# Nanobody design against ribonuclease VapC

The target was a VapC ribonuclease from Planctomycetota, possibly a single domain of the protein.

Target sequence: MNRLVIDASVLVKLFIEEVGSRSAALTVRKADALFAPDLLWPETGNILWKYCRRGELEAHEADAVLDEMLRMPIEIVEGQRLIRAAVKIATATDRTAYDCLYVAAAIEVDATLVTADERLCHALEGSPFAERVRPIGKK

The site comprised the target's E17–G20 loop and helical residues around it: L14, F15, S21, R22, A25, L26, V28, R29, H60, V65 and E68.

The binder was a 116-residue nanobody, numbered sequentially rather than by an antibody scheme.

Starting sequence: EVQLVESGGGLVQAGGSLGLSCSASGLTVRDYAMGWYRQAPGKQREFVARILYLGTTEYADTVKGRFTISRDNAKNTVYLQMNSLKPEDTAVYYCSSGVDGEIDYWGQGTLVTVSS

The predicted pose of the binder on its target:
Amino acid sequence: MNRLVIDASVLVKLFIEEVGSRSAALTVRKADALFAPDLLWPETGNILWKYCRRGELEAHEADAVLDEMLRMPIEIVEGQRLIRAAVKIATATDRTAYDCLYVAAAIEVDATLVTADERLCHALEGSPFAERVRPIGKK
Amino acid sequence: EVQLVESGGGLVQAGGSLGLSCSASGLTVRDYAMGWYRQAPGKQREFVARILYLGTTEYADTVKGRFTISRDNAKNTVYLQMNSLKPEDTAVYYCSSGVDGEIDYWGQGTLVTVSS
Repeated sequence: MNRLVIDASVLVKLFIEEVGSRSAALTVRKADALFAPDLLWPETGNILWKYCRRGELEAHEADAVLDEMLRMPIEIVEGQRLIRAAVKIATATDRTAYDCLYVAAAIEVDATLVTADERLCHALEGSPFAERVRPIGKK
Repeated sequence: EVQLVESGGGLVQAGGSLGLSCSASGLTVRDYAMGWYRQAPGKQREFVARILYLGTTEYADTVKGRFTISRDNAKNTVYLQMNSLKPEDTAVYYCSSGVDGEIDYWGQGTLVTVSS
């Protein structure tokens, strides 16, 4: 089974055409199940707010995009279940707890995190978590 | 070699309907952002509709509710169903394909004329 955790960078690319949108879409289309920590929503909201501030998205368009995102079959993993593991991973890898909530979610639900953040993927190389994360467009 | 070939254009009375087709070769329409643009005489080419990789559709405000973009992955074809046509819809309609917000290929266009 192809079980994926997605982050806000991937989710936004599915609905707003930008660099990486095709890769994100093809990756997600192959998934049998989608997961994310509850952090997904505030992070996604902040990205949409930035697009609106830059004049790249109207408020009513952001609302329509949110409607579509909320209909996606993403199983949300509650942060209370993840936070102890996330802090341990963050301490071990010198990554933020925010990033590590996604890694912790992937471990919790036996999935792989797909992300547009190649720096996170590089930072985890050589760690016990390396196989839990990959950039969009990689197998 | 990628080719996009439009068909279905013609003359139609205001209030009528017309369906356009875009047959693609050299790419798989399911895997690309596919769209329709139009250009009226003396005007710039303008966005009409697009269908994204997961099937999400977008429309220009001027056609929303009257036009429908769709695709048939088995036939590798994209469609534009145009209803409630107005004389202002008169234009050459172009099929497009692209990646990540950039259009890479255009068809040759098909003329739609809407008479009063």

All structures and binding changes here were computed, and none was observed in an experiment. Each variant was made from the best design so far, called the parent, and compared with it. Substitutions always refer to the binder.

1. R30N in CDR1 with G101D in CDR3 was predicted to be very harmful. In the parent, R30 lay against target R29, and both it and G101 made backbone hydrogen bonds, the latter to target E17. The variant could not be placed reliably on the target. An aspartate beside E17 may have been repelled, though R30N could also have contributed.

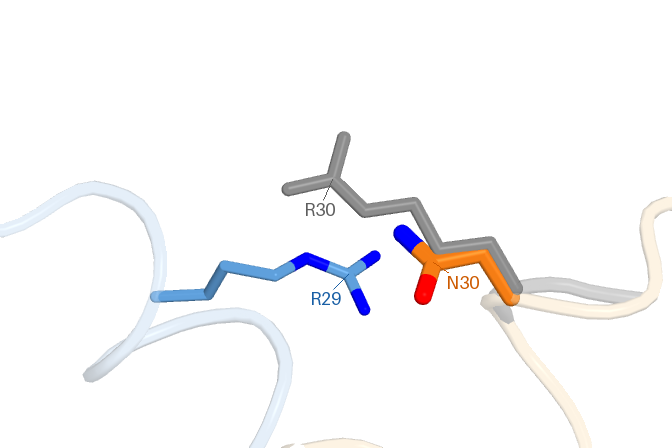
R30N beside target R29, with the old side chain gray, the new one orange and the target blue. In every panel, a dashed line is a polar contact in that particular model; some don't hold up in repeat predictions, and the text doesn't count them.

2. L54D in CDR2 with G101H made binding far less likely, by the model, and no dependable pose emerged. L54 had rested on target L14, A25 and R29, a largely nonpolar surface where burying a carboxylate would be costly. Histidine also added bulk where glycine had approached target E17.

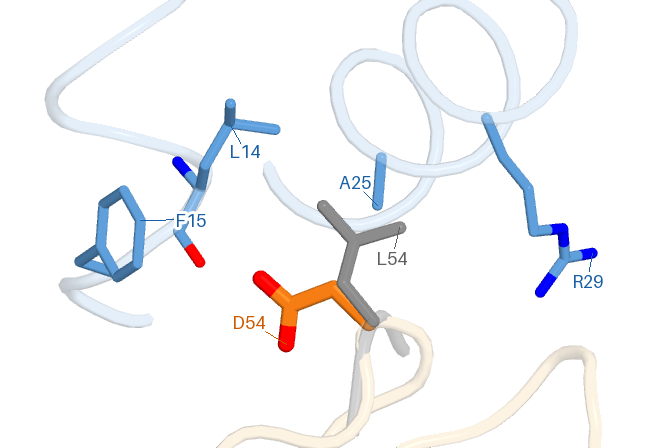
L54D laid onto the parent's pose, with target L14, F15, A25 and R29.

3. D31Q in CDR1 with V99W in CDR3 was predicted to diminish binding sharply. D31 had formed a salt bridge with target R29, touched L26 and made a backbone hydrogen bond to R22, against which the binder's V99 also sat. Glutamine gave up the charge, and tryptophan may have been too large, but with no trustworthy pose neither explanation could be checked.

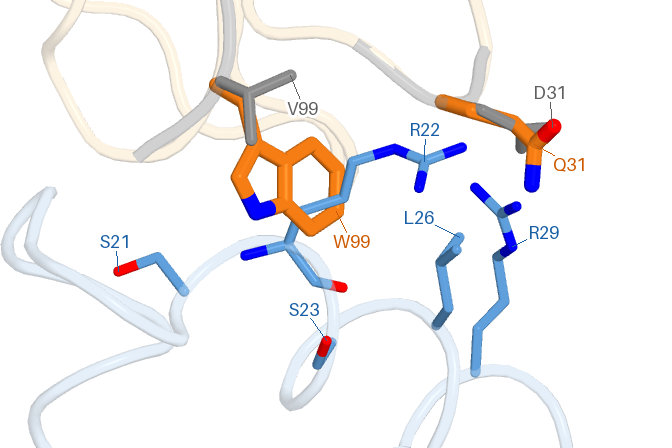
D31Q and V99W laid onto the parent's pose, with target S21, R22, S23, L26 and R29.

4. R30S with D104L in CDR3 was predicted to be harmless, with no clear gain either. Serine kept the backbone hydrogen bond to target R29, while both the packing and the close pairing of positive charges disappeared. The binder's D31 lost touch with target L26, and position 104 made no lasting contact in either form. Arginine thus seemed dispensable at position 30, but the parent was kept.

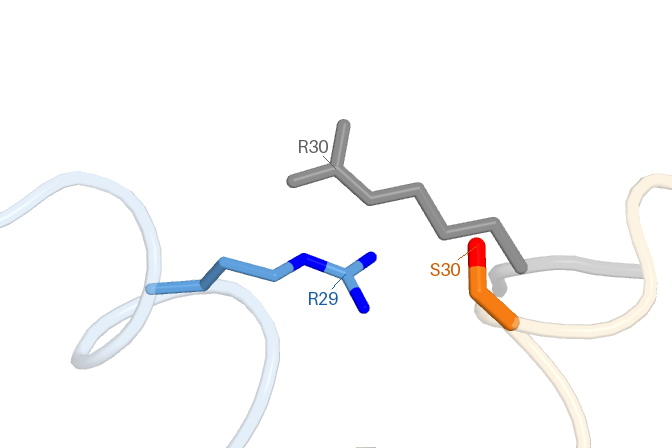
R30S beside target R29.

5. With G98S and I103V, both in CDR3, the nanobody was predicted to bind more weakly. Neither position had a stable contact with the target before or after, yet the binder's L54 came away from target A25 and R29. An indirect change in how the loops sat was possible, but the cause was unclear.

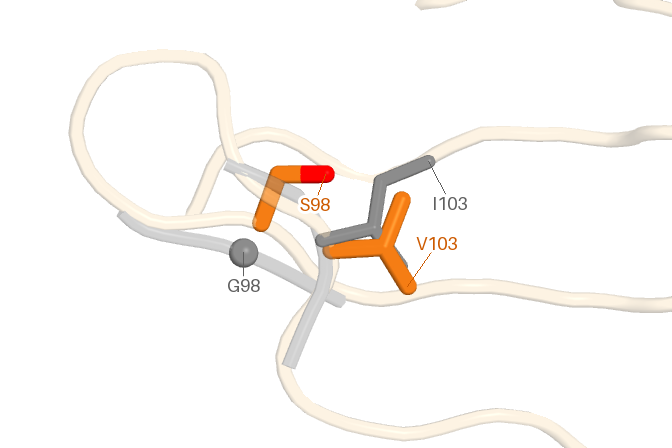
G98S and I103V, with no target residue near enough to draw.

6. R30H with Y32E, both in CDR1, was predicted to be harmful. Histidine kept the packing and backbone bond to target R29 and added a hydrogen bond to it. Glutamate, however, lost the tyrosine's contact with target R22 and formed no salt bridge in its place, while the binder's D31 left target L26. Losing the ring against R22 was a plausible cost.

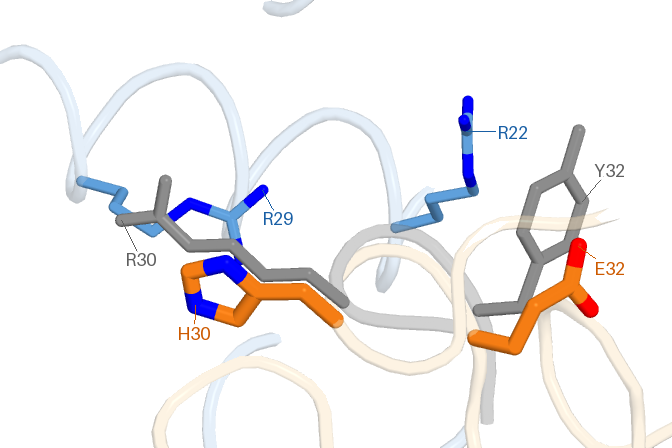
R30H and Y32E with target R22 and R29.

7. G98S with D104L was predicted to boost binding, and this variant became the parent. S98 only grazed target E17, L104 stayed clear of the target, and the binder's Y53 lost its backbone hydrogen bond to target R29, so the contacts explained little. Both substitutions had appeared earlier with other partners and brought no gain, which cast suspicion on I103V in variant 5 without isolating it.

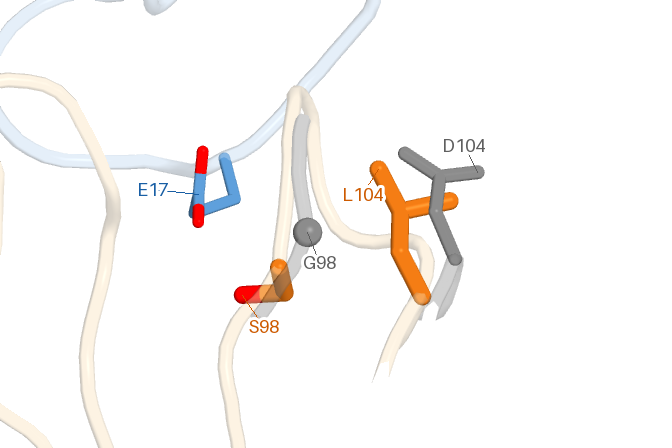
G98S and D104L with target E17.

8. E58D in CDR2 with D100V in CDR3 left the nanobody much less likely to bind, by the model, with no reliable pose. E58 had merely brushed target F15. D100 had lain along target E18, V19 and G20 and hydrogen-bonded to the backbone of G20, S21 and R22. A carboxylate suits the backbone NH groups exposed where a helix begins, and valine could not accept such bonds, making it the likelier cause.

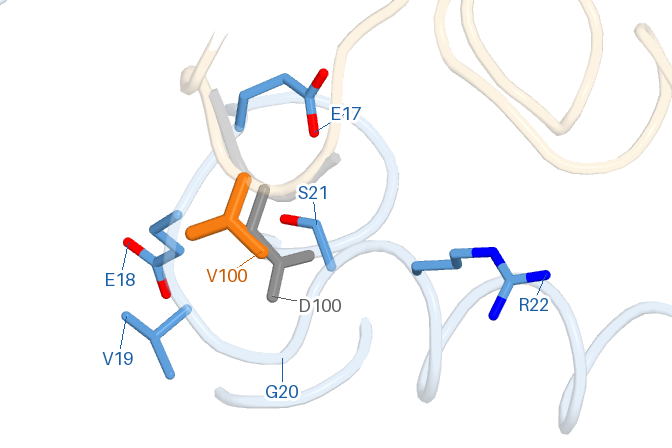
D100V laid onto the parent's pose, with target E17 through R22.

9. T56Q in CDR2 with D100R was predicted to weaken binding greatly, and the complex was again unresolved. T56 had sat against target F15 and E68. Arginine might have relieved the charge conflict between D100 and target E17, but it is a long hydrogen-bond donor, probably ill suited to a pocket of backbone donors.

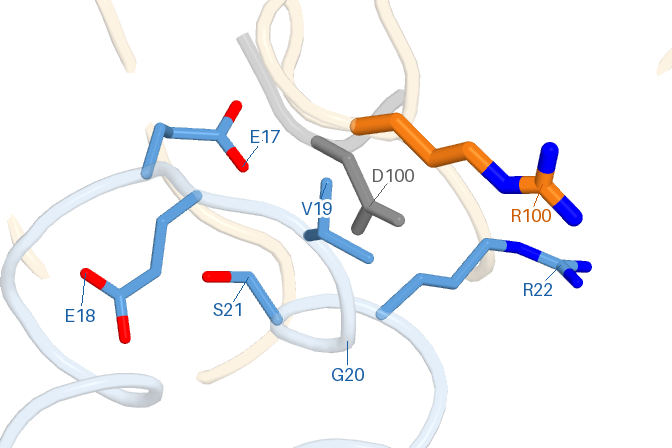
D100R laid onto the parent's pose, with target E17 through R22.

10. Y53I with T57K, both in CDR2, was predicted to be helpful, and the pair was carried forward. Tyrosine had hydrogen-bonded to target E17 and spread across E17, S21, R22 and A25, whereas isoleucine touched only R22 and A25. Position 57 had no persistent contact either way. The binder's Y32 regained its packing on target R22, and D100 lost both its backbone bond to target E17 and its closeness to that like charge. The smaller side chain may have let its neighbours settle better, although T57K could not be discounted.

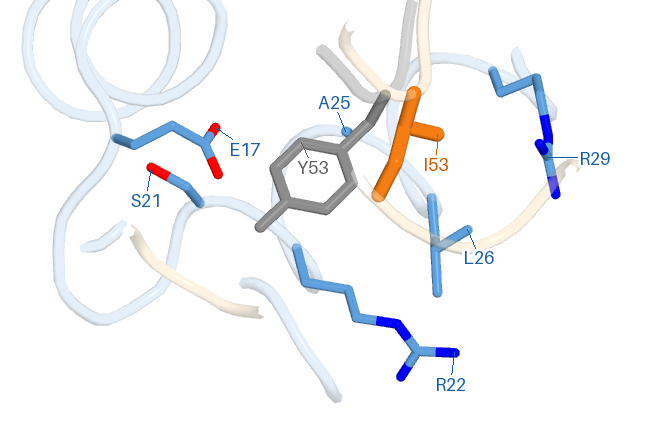
Y53I with target E17, S21, R22, A25, L26 and R29.

11. The CDR2 pair L52Y and L54I was predicted to bind far more weakly. Tyrosine lay against target E17 as leucine had. I54 kept target L14 and A25 but exchanged R29 for F15, and the binder's G101 recovered its backbone bond to target E17. These modest shifts did not account for so large a drop, though the bigger ring or isoleucine's earlier branch may have fitted poorly.

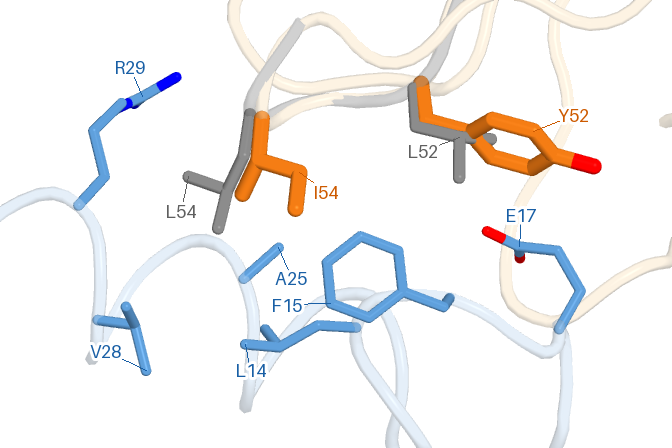
L54I and L52Y with target L14, F15, E17, A25, V28 and R29.

12. Y32D with L54D was predicted to be strongly harmful, and no credible pose was found. The variant removed the ring from target R22 and the leucine from target L14, A25 and R29. As in variants 2 and 6, an acid apparently could not replace packing, even with a target arginine nearby.

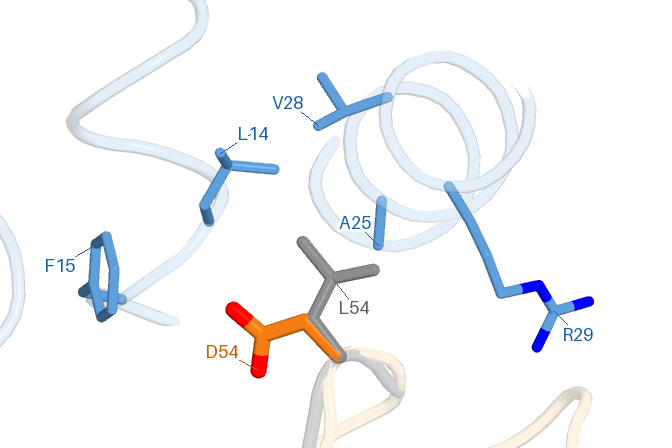
L54D laid onto the parent's pose, with target L14, F15, A25, V28 and R29.

13. Reverting I53Y while adding D100I was predicted to diminish binding severely, leaving the pose uncertain. I53 had rested on target R22 and A25, but tyrosine there had been compatible with a defined complex before. Suspicion therefore fell mainly on I100, whose side chain could not hydrogen-bond to the target's G20–R22 backbone.

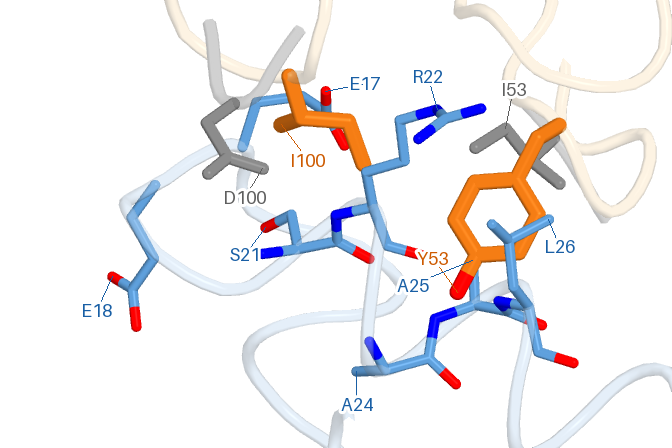
D100I and I53Y laid onto the parent's pose, with target E17, E18, S21, R22, A24, A25 and L26.

14. With L52R and D100N, binding became far less likely, by the model, and no pose was convincing. Arginine offered a charge partner for target E17, which L52 had touched, and asparagine kept roughly the shape of aspartate. The result suggested that the target's G20–R22 backbone needed the negative charge itself, although R52 might also have crowded the interface.

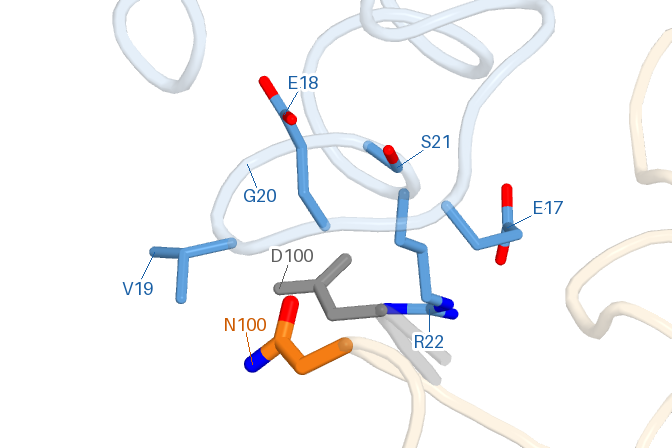
D100N laid onto the parent's pose, with target E17 through R22.

15. D31E with D100L was predicted to be very harmful, with no settled placement on the target. Glutamate preserved the charge that had paired with target R29 but lengthened its reach. Leucine, like the other nonpolar replacements for D100, could not bond to the target backbone, so D31E could not be judged separately.

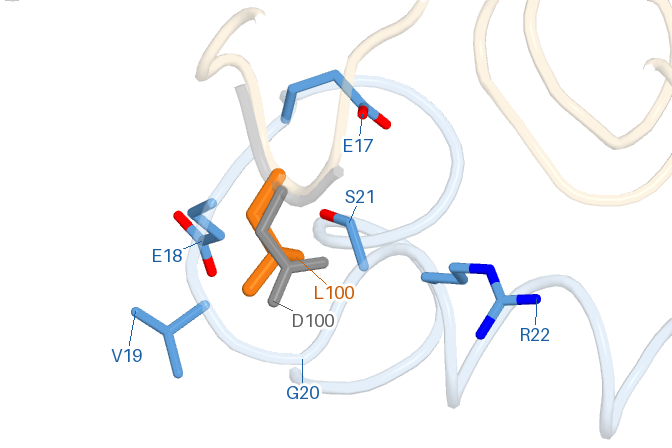
D100L laid onto the parent's pose, with target E17 through R22.

16. R30I with I53Y was predicted to diminish binding. I30 kept the packing and backbone bond to target R29, and Y53 restored its broad contacts, including hydrogen bonds to target E17 and R29. However, the binder's Y32 left target R22, D31 left target L26, and D100 moved back beside the negative charge of target E17. This largely reversed the shifts of variant 10, supporting the inference that isoleucine suited position 53 better despite touching less.

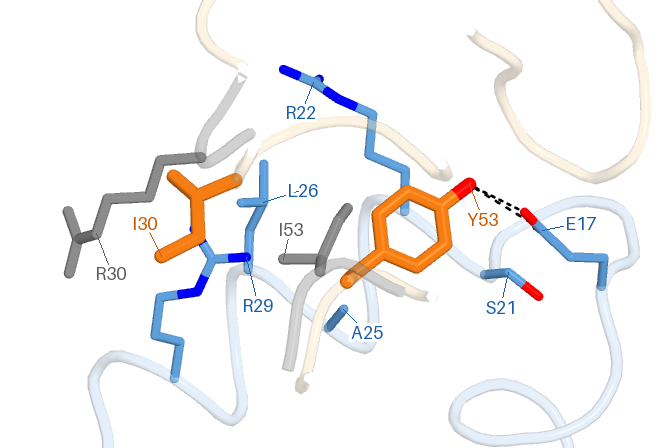
I53Y and R30I with target E17, S21, R22, A25, L26 and R29.

17. R30Y with E58Y was predicted to bind more tightly, and both substitutions were kept. Y30 retained the backbone bond to target R29 and shed the packing and charge conflict. Where E58 had hardly reached target F15, Y58 hydrogen-bonded to its backbone and rested on target V65. Target E17 also gained a salt bridge from the binder's R50, a hydrogen bond from S98 and a backbone bond from G101. Removing an acid near R50 may have freed it for that pairing, but the two substitutions were not tested apart.

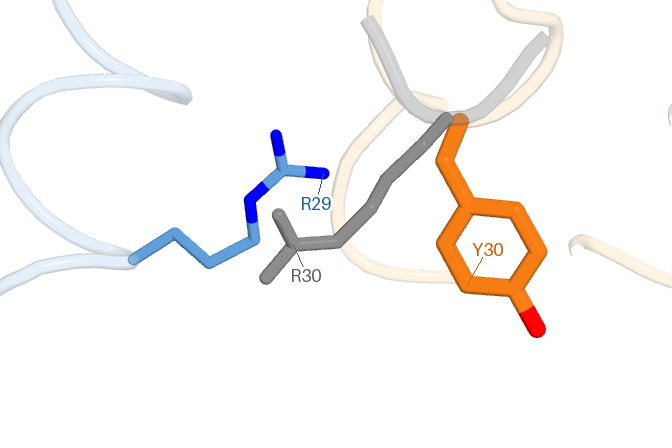
R30Y beside target R29.

Variant 17 was the best design overall, carrying R30Y, Y53I, T57K, E58Y, G98S and D104L. Its interface was modelled with confidence, and it was predicted to bind much more tightly than the starting nanobody.

Final sequence: EVQLVESGGGLVQAGGSLGLSCSASGLTVYDYAMGWYRQAPGKQREFVARILILGTKYYADTVKGRFTISRDNAKNTVYLQMNSLKPEDTAVYYCSSSVDGEILYWGQGTLVTVSS

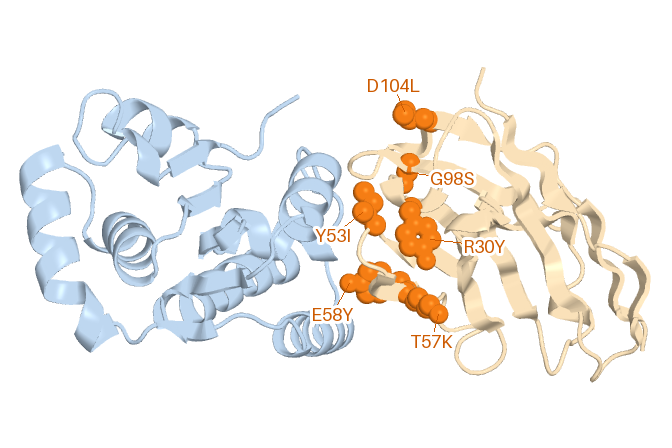
The final complex, with the target pale blue, the binder pale orange and the side chains that differ from the start as orange spheres.

Because substitutions came in pairs, the preferences at single positions remained inferences. The predictions most consistently favored aspartate at binder position 100, bonded to the target's G20–R22 backbone; every variant that replaced it, even with asparagine, lost a defined pose. They also favored D31 paired with target R29, Y32 and V99 against target R22, and leucine at 54 on the patch around target L14 and A25, with compact isoleucine beside it at 53. Target E17 was best served by the binder's R50, S98 and G101, with L52 alongside, and target F15 and V65 by tyrosine at 58. Position 30 kept its backbone bond with several side chains and needed no positive charge. The predictions argued against acids at 32 and 54, extra bulk at 52, 99 and 101, and seeking more contacts at the expense of neighbouring ones.